The starting design is a 67-residue minibinder that lays two helices against a bacterial RimI-like enzyme, annotated as a ribosomal protein S18 acetylase.

Target sequence: MRIEQVTLATSALIDSLCDLLIDSVHGGAAVGFLAPLVPTEAAAYWREVFGKLSAHQVLFVARHRGKVLGAVQLALCERDDGRHRAEVQKLLVLSTCQGQGLATMLMRELETFALAQGRQLLVLGADAGSKADSVYRHLGWQHAGEIPAYTKCPCGELHATAYFYKQLAALDTGR

Starting binder sequence: SEYTSREVMEMSIEALGDLLDAQDDPSLSKAEKKEARREYRARMKELDRQYAEDQRERRARALGLGN

Predicted starting complex, target first:
Amino acid sequence: MRIEQVTLATSALIDSLCDLLIDSVHGGAAVGFLAPLVPTEAAAYWREVFGKLSAHQVLFVARHRGKVLGAVQLALCERDDGRHRAEVQKLLVLSTCQGQGLATMLMRELETFALAQGRQLLVLGADAGSKADSVYRHLGWQHAGEIPAYTKCPCGELHATAYFYKQLAALDTGR
Amino acid sequence: SEYTSREVMEMSIEALGDLLDAQDDPSLSKAEKKEARREYRARMKELDRQYAEDQRERRARALGLGN
């Protein structure tokens, strides 16, 4: 298994990423899609993601024997007043691999990358009370609050979104 | 050792993949699968410790990396 930043959209990588996204959405993950999600829609999403990749938008995958087992994105804030922070987006883990620490490994790799990019604060939103919520609390992320009815789940119902943050470096050195 | 701490972490992640395969390998006994799960969890704990140590080292260098 390898955890790696990806930049090149090969057909094999896109197909595996589509399987991951469809698995997540059909398992009820509130990641921006309604169920059912068809392969052409999933492929269109990933092609758009690869088209936006840059020094400030990155994609990490956990890949084993050519299969993507998990993925996560990081958006590095480009605002002059926000270059110290980044947002974690679209953490996905294949349902057959859940409970194996893949989310932890992906998040730790993002933290390492964010530190190397000079980022000191990470932020994210997750479906409130979901398994993702529990992962972030376990990783030592701080709960910042909830916004009611923020996200429509794959079933079409509105869910609250819980917001979290994590300080990676000495943000509190006399500030 | 000839390996950097980063290379050691990558080797540990590679080994975790093999242990993940072993947990569901139909050619292995129940005892072998159980041992693979135990070793997987032990390696995950060590890897998480290695990540925490690497992060502390990177924080110590953050001012230099911000140049």

All structures and outcomes described here are model predictions, and none comes from an experiment.

On the binder's first helix, I13 rests against target M1 and I3, R6 forms a salt bridge with target E109, and D18 and D21 pair with target R65. On the second helix, Y40 hydrogen-bonds to the backbone of target Q100, M44 and L47 cover target M105, and D48 and Y51 meet target R108. Each variant is compared with the parent, the best design up to that point.

## Variant 1: E39Q

Where E39Q is made, the binder's predicted affinity climbs. Neither side chain at this second-helix position keeps a steady contact with the target, so local contacts do not explain the gain. The pose shifts, however: binder M9 settles against target R108 and E109, and binder S12 against target M105. Among the contacts given up is the salt bridge from binder D18 to target R65. This variant becomes the parent.

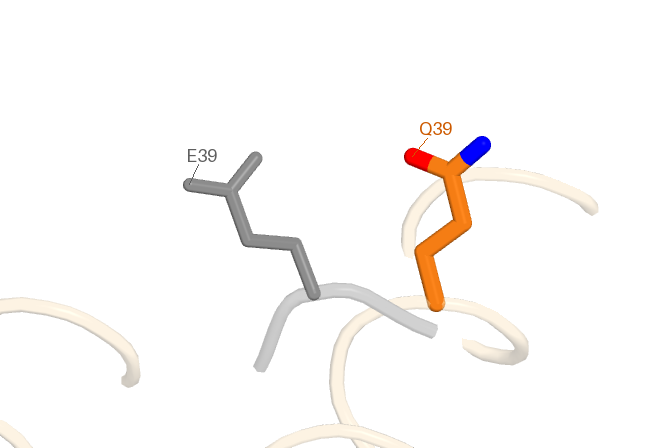
E39Q, with no target residue near enough to draw; close-ups show old side chains in gray, new ones in orange and target residues in blue. The close-ups each come from a single predicted structure, whose polar contacts are dashed; the text counts only contacts that most of the models share.

## Variant 2: L16V, L19Y, R41A

As a result of L16V, L19Y and R41A, predicted affinity is lost. In the first helix, L16 fills a hydrophobic patch of target M1, L102 and M105, and the shorter valine no longer reaches L102. Y19 lies against target Q100, which leucine only grazes, while binder position 41 has no steady contact either way. Thinner packing at 16 is a plausible but unisolated cause. The parent stays.

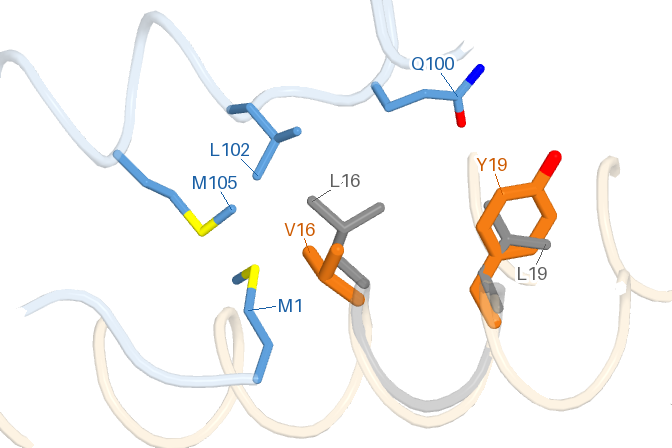
L16V and L19Y beside target M1, Q100, L102 and M105.

## Variant 3: R6E, L20I, Y51N

There is reason to expect that R6E, L20I and Y51N together make binding much weaker. No reliable pose emerges. In the parent, binder R6 pairs with target E109, L20 leans on target H64, and Y51 lies against target R108. Glutamate at 6 would replace attraction with repulsion, and asparagine at 51 lacks the ring's broad surface, but the blame cannot be apportioned. None is kept.

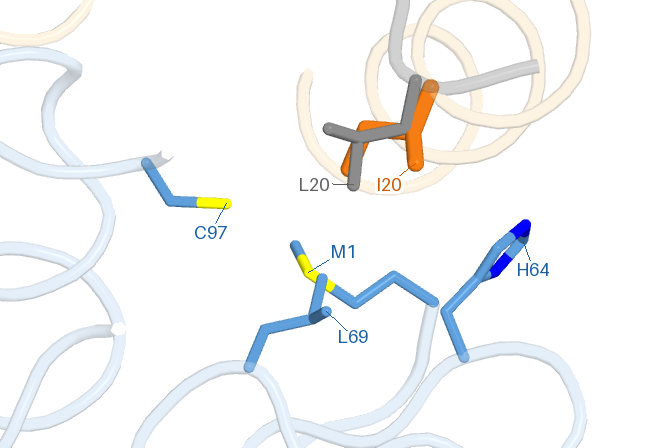
L20I with target M1, H64, L69 and C97.

## Variant 4: Y51E

Y51E appears highly detrimental to predicted binding. The binder again has no dependable placement, this time from a single substitution. Although glutamate could in principle pair with target R108, the result suggests that this arginine is better served by an aromatic ring lying against it, which would fit the asparagine variant too. Y51 is retained.

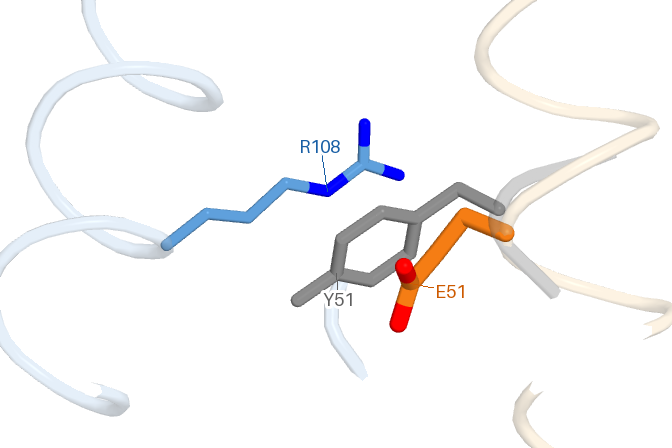
Y51E and target R108, with the variant laid onto the parent's pose.

## Variant 5: M9R, L16P, L20I

When M9R, L16P and L20I are introduced, the modelled complex is far weaker. Its geometry is too uncertain to read new contacts from. Arginine would put a positive charge where binder M9 touches target R108 and E109. Proline would probably distort the first helix where L16 meets the hydrophobic patch, and isoleucine changes the shape presented to target H64. Any of these could contribute, and the parent stands.

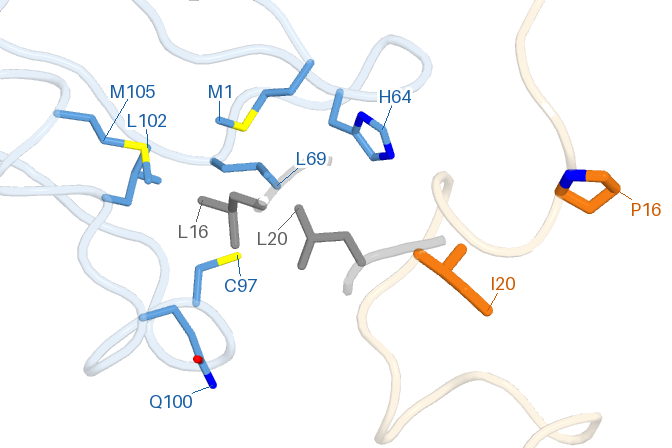
L16P and L20I laid onto the parent's pose, with target M1, H64, L69, C97, Q100, L102 and M105.

## Variant 6: D21W

In the model, D21W renders the binder much less sticky toward the target. Aspartate hydrogen-bonds to target H64 and forms a salt bridge with R65, whereas tryptophan rests against H64, R65 and K67 without those polar bonds. The pose shifts: binder E14 and D18 gain hydrogen bonds, but M9 and S12 lose their packing. A bulky ring seems a poor fit at this polar edge, and D21 stays.

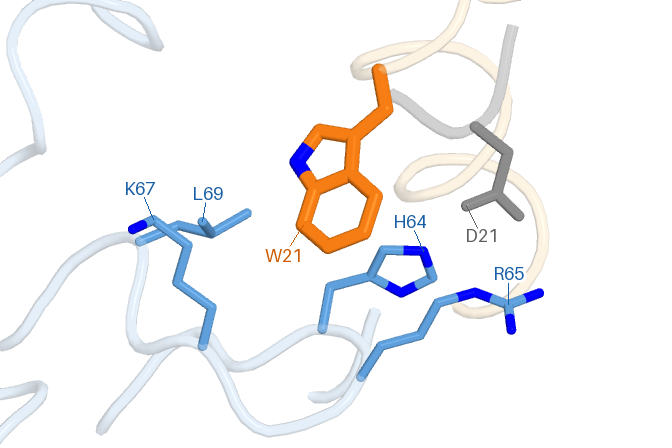
D21W among target H64, R65, K67 and L69.

## Variant 7: L19Y

With L19Y alone, predicted affinity is essentially preserved. Tyrosine makes fuller contact with target Q100 than leucine does, to no evident benefit. This points to L16V, R41A or the combination as the source of the loss in variant 2. The parent keeps L19.

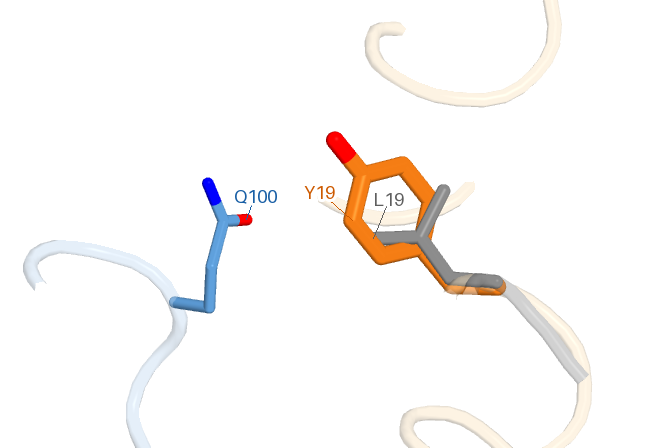
L19Y next to target Q100.

## Variant 8: L20Y

As a result of L20Y, computed affinity is neither clearly gained nor lost. Leucine's contact with target H64 gives way to tyrosine packing against target M1, L69 and C97, with a hydrogen bond to the C97 backbone. There is apparently room for a ring, but the added contacts bring no net advantage. It is not carried forward.

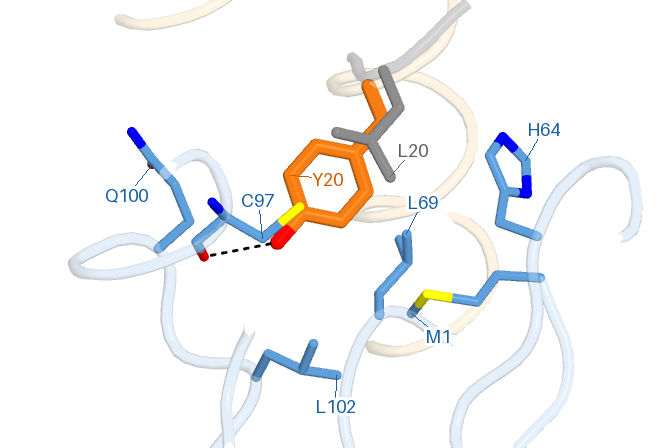
L20Y with target M1, H64, L69, C97, Q100 and L102.

## Variant 9: E10D, I13Q, R41K

There is reason to expect that E10D, I13Q and R41K together make binding stronger. Binder Q13 preserves isoleucine's packing against target M1 and I3, while its amide hydrogen-bonds to the I3 backbone and to E109. Binder K41 hydrogen-bonds to target Q100 and the G99 backbone, a loop that arginine does not steadily engage. Binder D10 sits near the like charge of target E109, where E10 had no steady contact.

The new hydrogen bonds may outweigh that repulsion, though no substitution can be credited alone. All three enter the new parent.

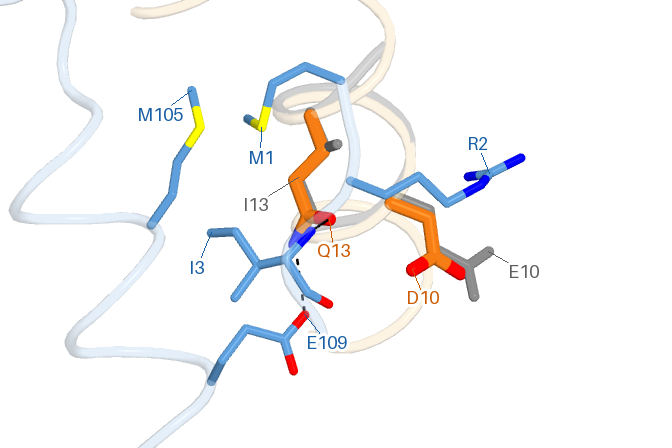
I13Q and E10D with target M1, R2, I3, M105 and E109.

## Variant 10: E14Y, L20Y, Q23H

E14Y, L20Y and Q23H together appear severely detrimental to predicted binding. No trustworthy pose remains. In the parent, binder E14 and Q23 only brush target M1 and Q100, respectively, and L20Y was tolerated in the previous parent, so the contacts offer little explanation. Several new rings on one helix may be hard to accommodate. The parent is unchanged.

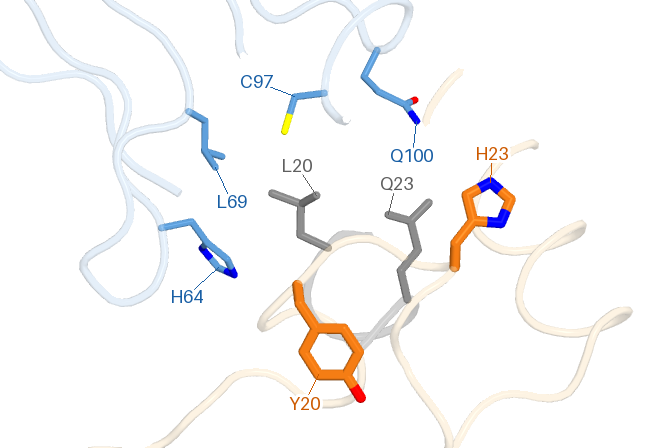
L20Y and Q23H laid onto the parent's pose, near target H64, L69, C97 and Q100.

## Variant 11: Q13L, Q23H, R37T

When Q13L, Q23H and R37T are introduced, the predicted complex is much weaker. Leucine touches target M1, I3 and M105 but cannot make glutamine's hydrogen bonds. Binder positions 23 and 37 lose their faint contact with target Q100. The pose shifts, bringing binder L47 onto target M105 while S12 leaves it. Losing the amide at 13 may matter, but it is not tested alone here. None is adopted.

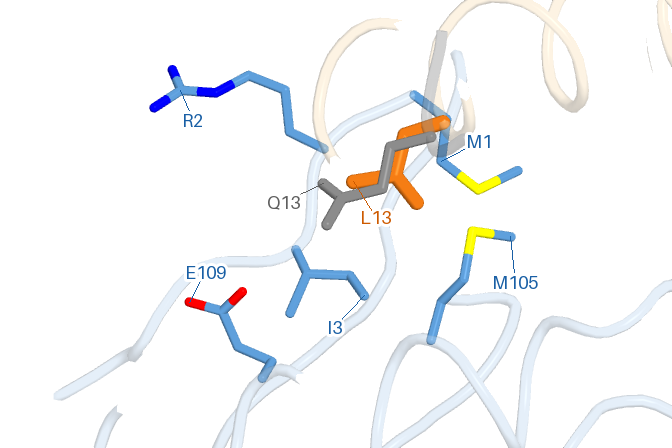
Q13L with target M1, R2, I3, M105 and E109.

## Variant 12: L20Y, Y40I, D48Q

In this variant, L20Y, Y40I and D48Q leave the modelled binder far less sticky toward the target. The model cannot place it with confidence. Isoleucine lacks the hydroxyl that lets binder Y40 bond to the backbone of target Q100, and glutamine lacks the charge that binder D48 offers target R108. These second-helix losses are likely suspects, although L20Y is untested alone in this parent. The parent stays.

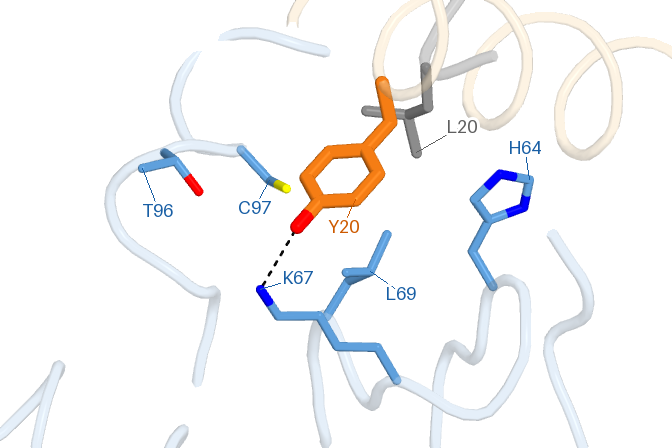
L20Y near target H64, K67, L69, T96 and C97.

## Variant 13: D21S

Where D21S is made, predicted affinity holds about level. Serine hydrogen-bonds to target H64 and R65, though the salt bridge is gone, as is the backbone hydrogen bond from binder G17 to target H64. Taken with D21W, this suggests that small size and hydrogen bonding matter more here than charge. The parent keeps D21.

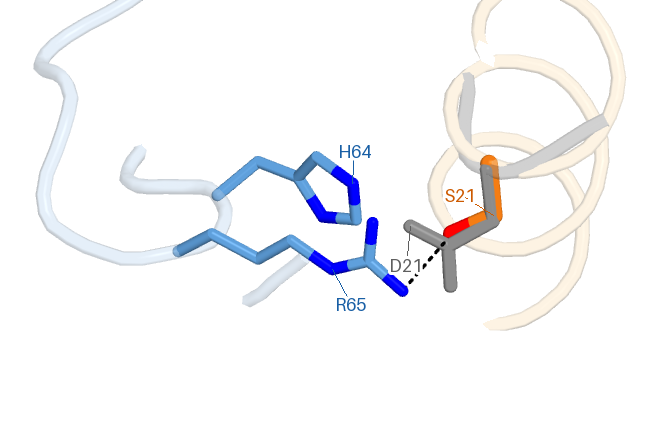
D21S with target H64 and R65.

## Variant 14: M9F, Q13K, K41R

As a result of M9F, Q13K and K41R, much predicted affinity is lost. Binder F9 keeps methionine's contact with target R108 but not with E109. K13 still touches target M1 and I3 and gains a salt bridge to E109, but gives up the hydrogen bond to the I3 backbone. Binder R41 loses lysine's hold on target G99 and Q100. The salt bridge apparently cannot offset these combined losses, and the variant is set aside.

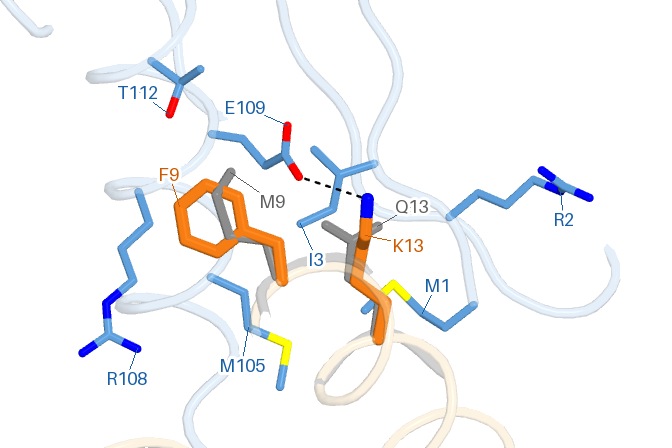
Q13K and M9F with target M1, R2, I3, M105, R108, E109 and T112.

## Variant 15: Q13W

There is reason to expect that Q13W makes binding far weaker. Tryptophan spreads across target M1, I3, L102 and M105, but the hydrogen bonds to I3 and E109 disappear. The pose shifts, and binder M9 leaves target R108 and E109 as other packing forms elsewhere. This single substitution suggests that extra hydrophobic bulk is no replacement for glutamine's fit. Q13 stays.

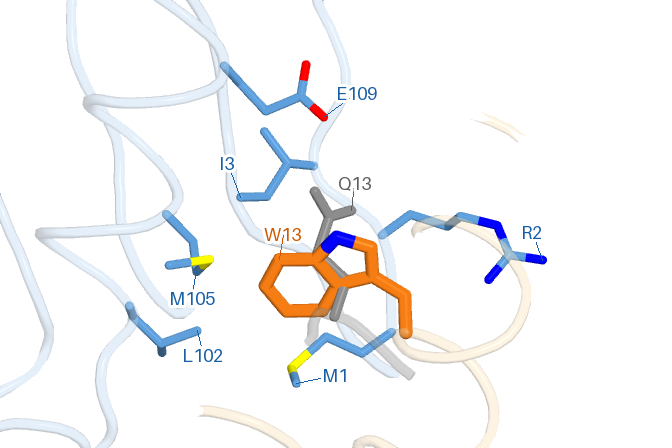
Q13W with target M1, R2, I3, L102, M105 and E109.

## The best design

The best design is variant 9, which carries E10D, I13Q, E39Q and R41K. It is predicted to bind far better than the start, with a confidently modelled interface.

Final binder sequence: SEYTSREVMDMSQEALGDLLDAQDDPSLSKAEKKEARRQYKARMKELDRQYAEDQRERRARALGLGN

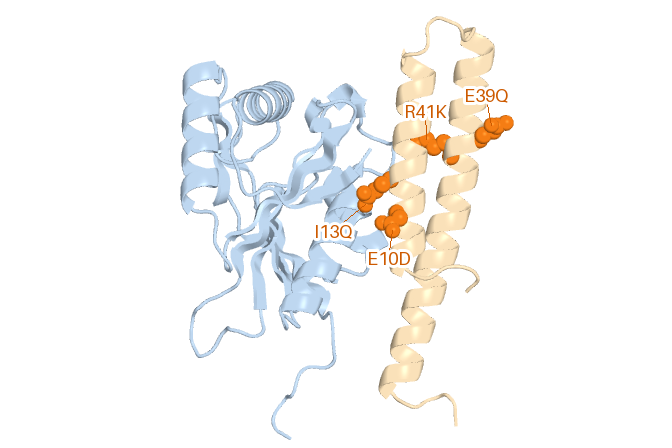
The final complex, with the target pale blue, the binder pale orange and side chains that differ from the start as orange spheres.

## What this target wants

The predictions favor a hydrophobic center bordered by well-placed polar groups. Binder L16 covers target M1, L102 and M105, with binder S12 and M44 also against M105. The clearest single-position preferences are tyrosine at binder 51 against target R108, glutamine at 13 linking the target's I3 backbone and E109, and a small hydrogen-bonding residue at 21 facing target H64 and R65. Glutamine also beats glutamate at 39, apparently indirectly.

Evidence from grouped substitutions, which is less direct, favors keeping binder Y40 and K41 at the target's G99–Q100 loop, D48 opposite target R108, and R6 and M9 by target E109. Binder positions 19 and 20 each tolerate tyrosine alone, without predicted gain.

The predictions argue against tryptophan at binder 13 or 21 and glutamate at 51 and, more tentatively, against shortening L16 or replacing it with proline. Added packing alone is a poor guide on this surface, especially when it costs hydrogen bonds.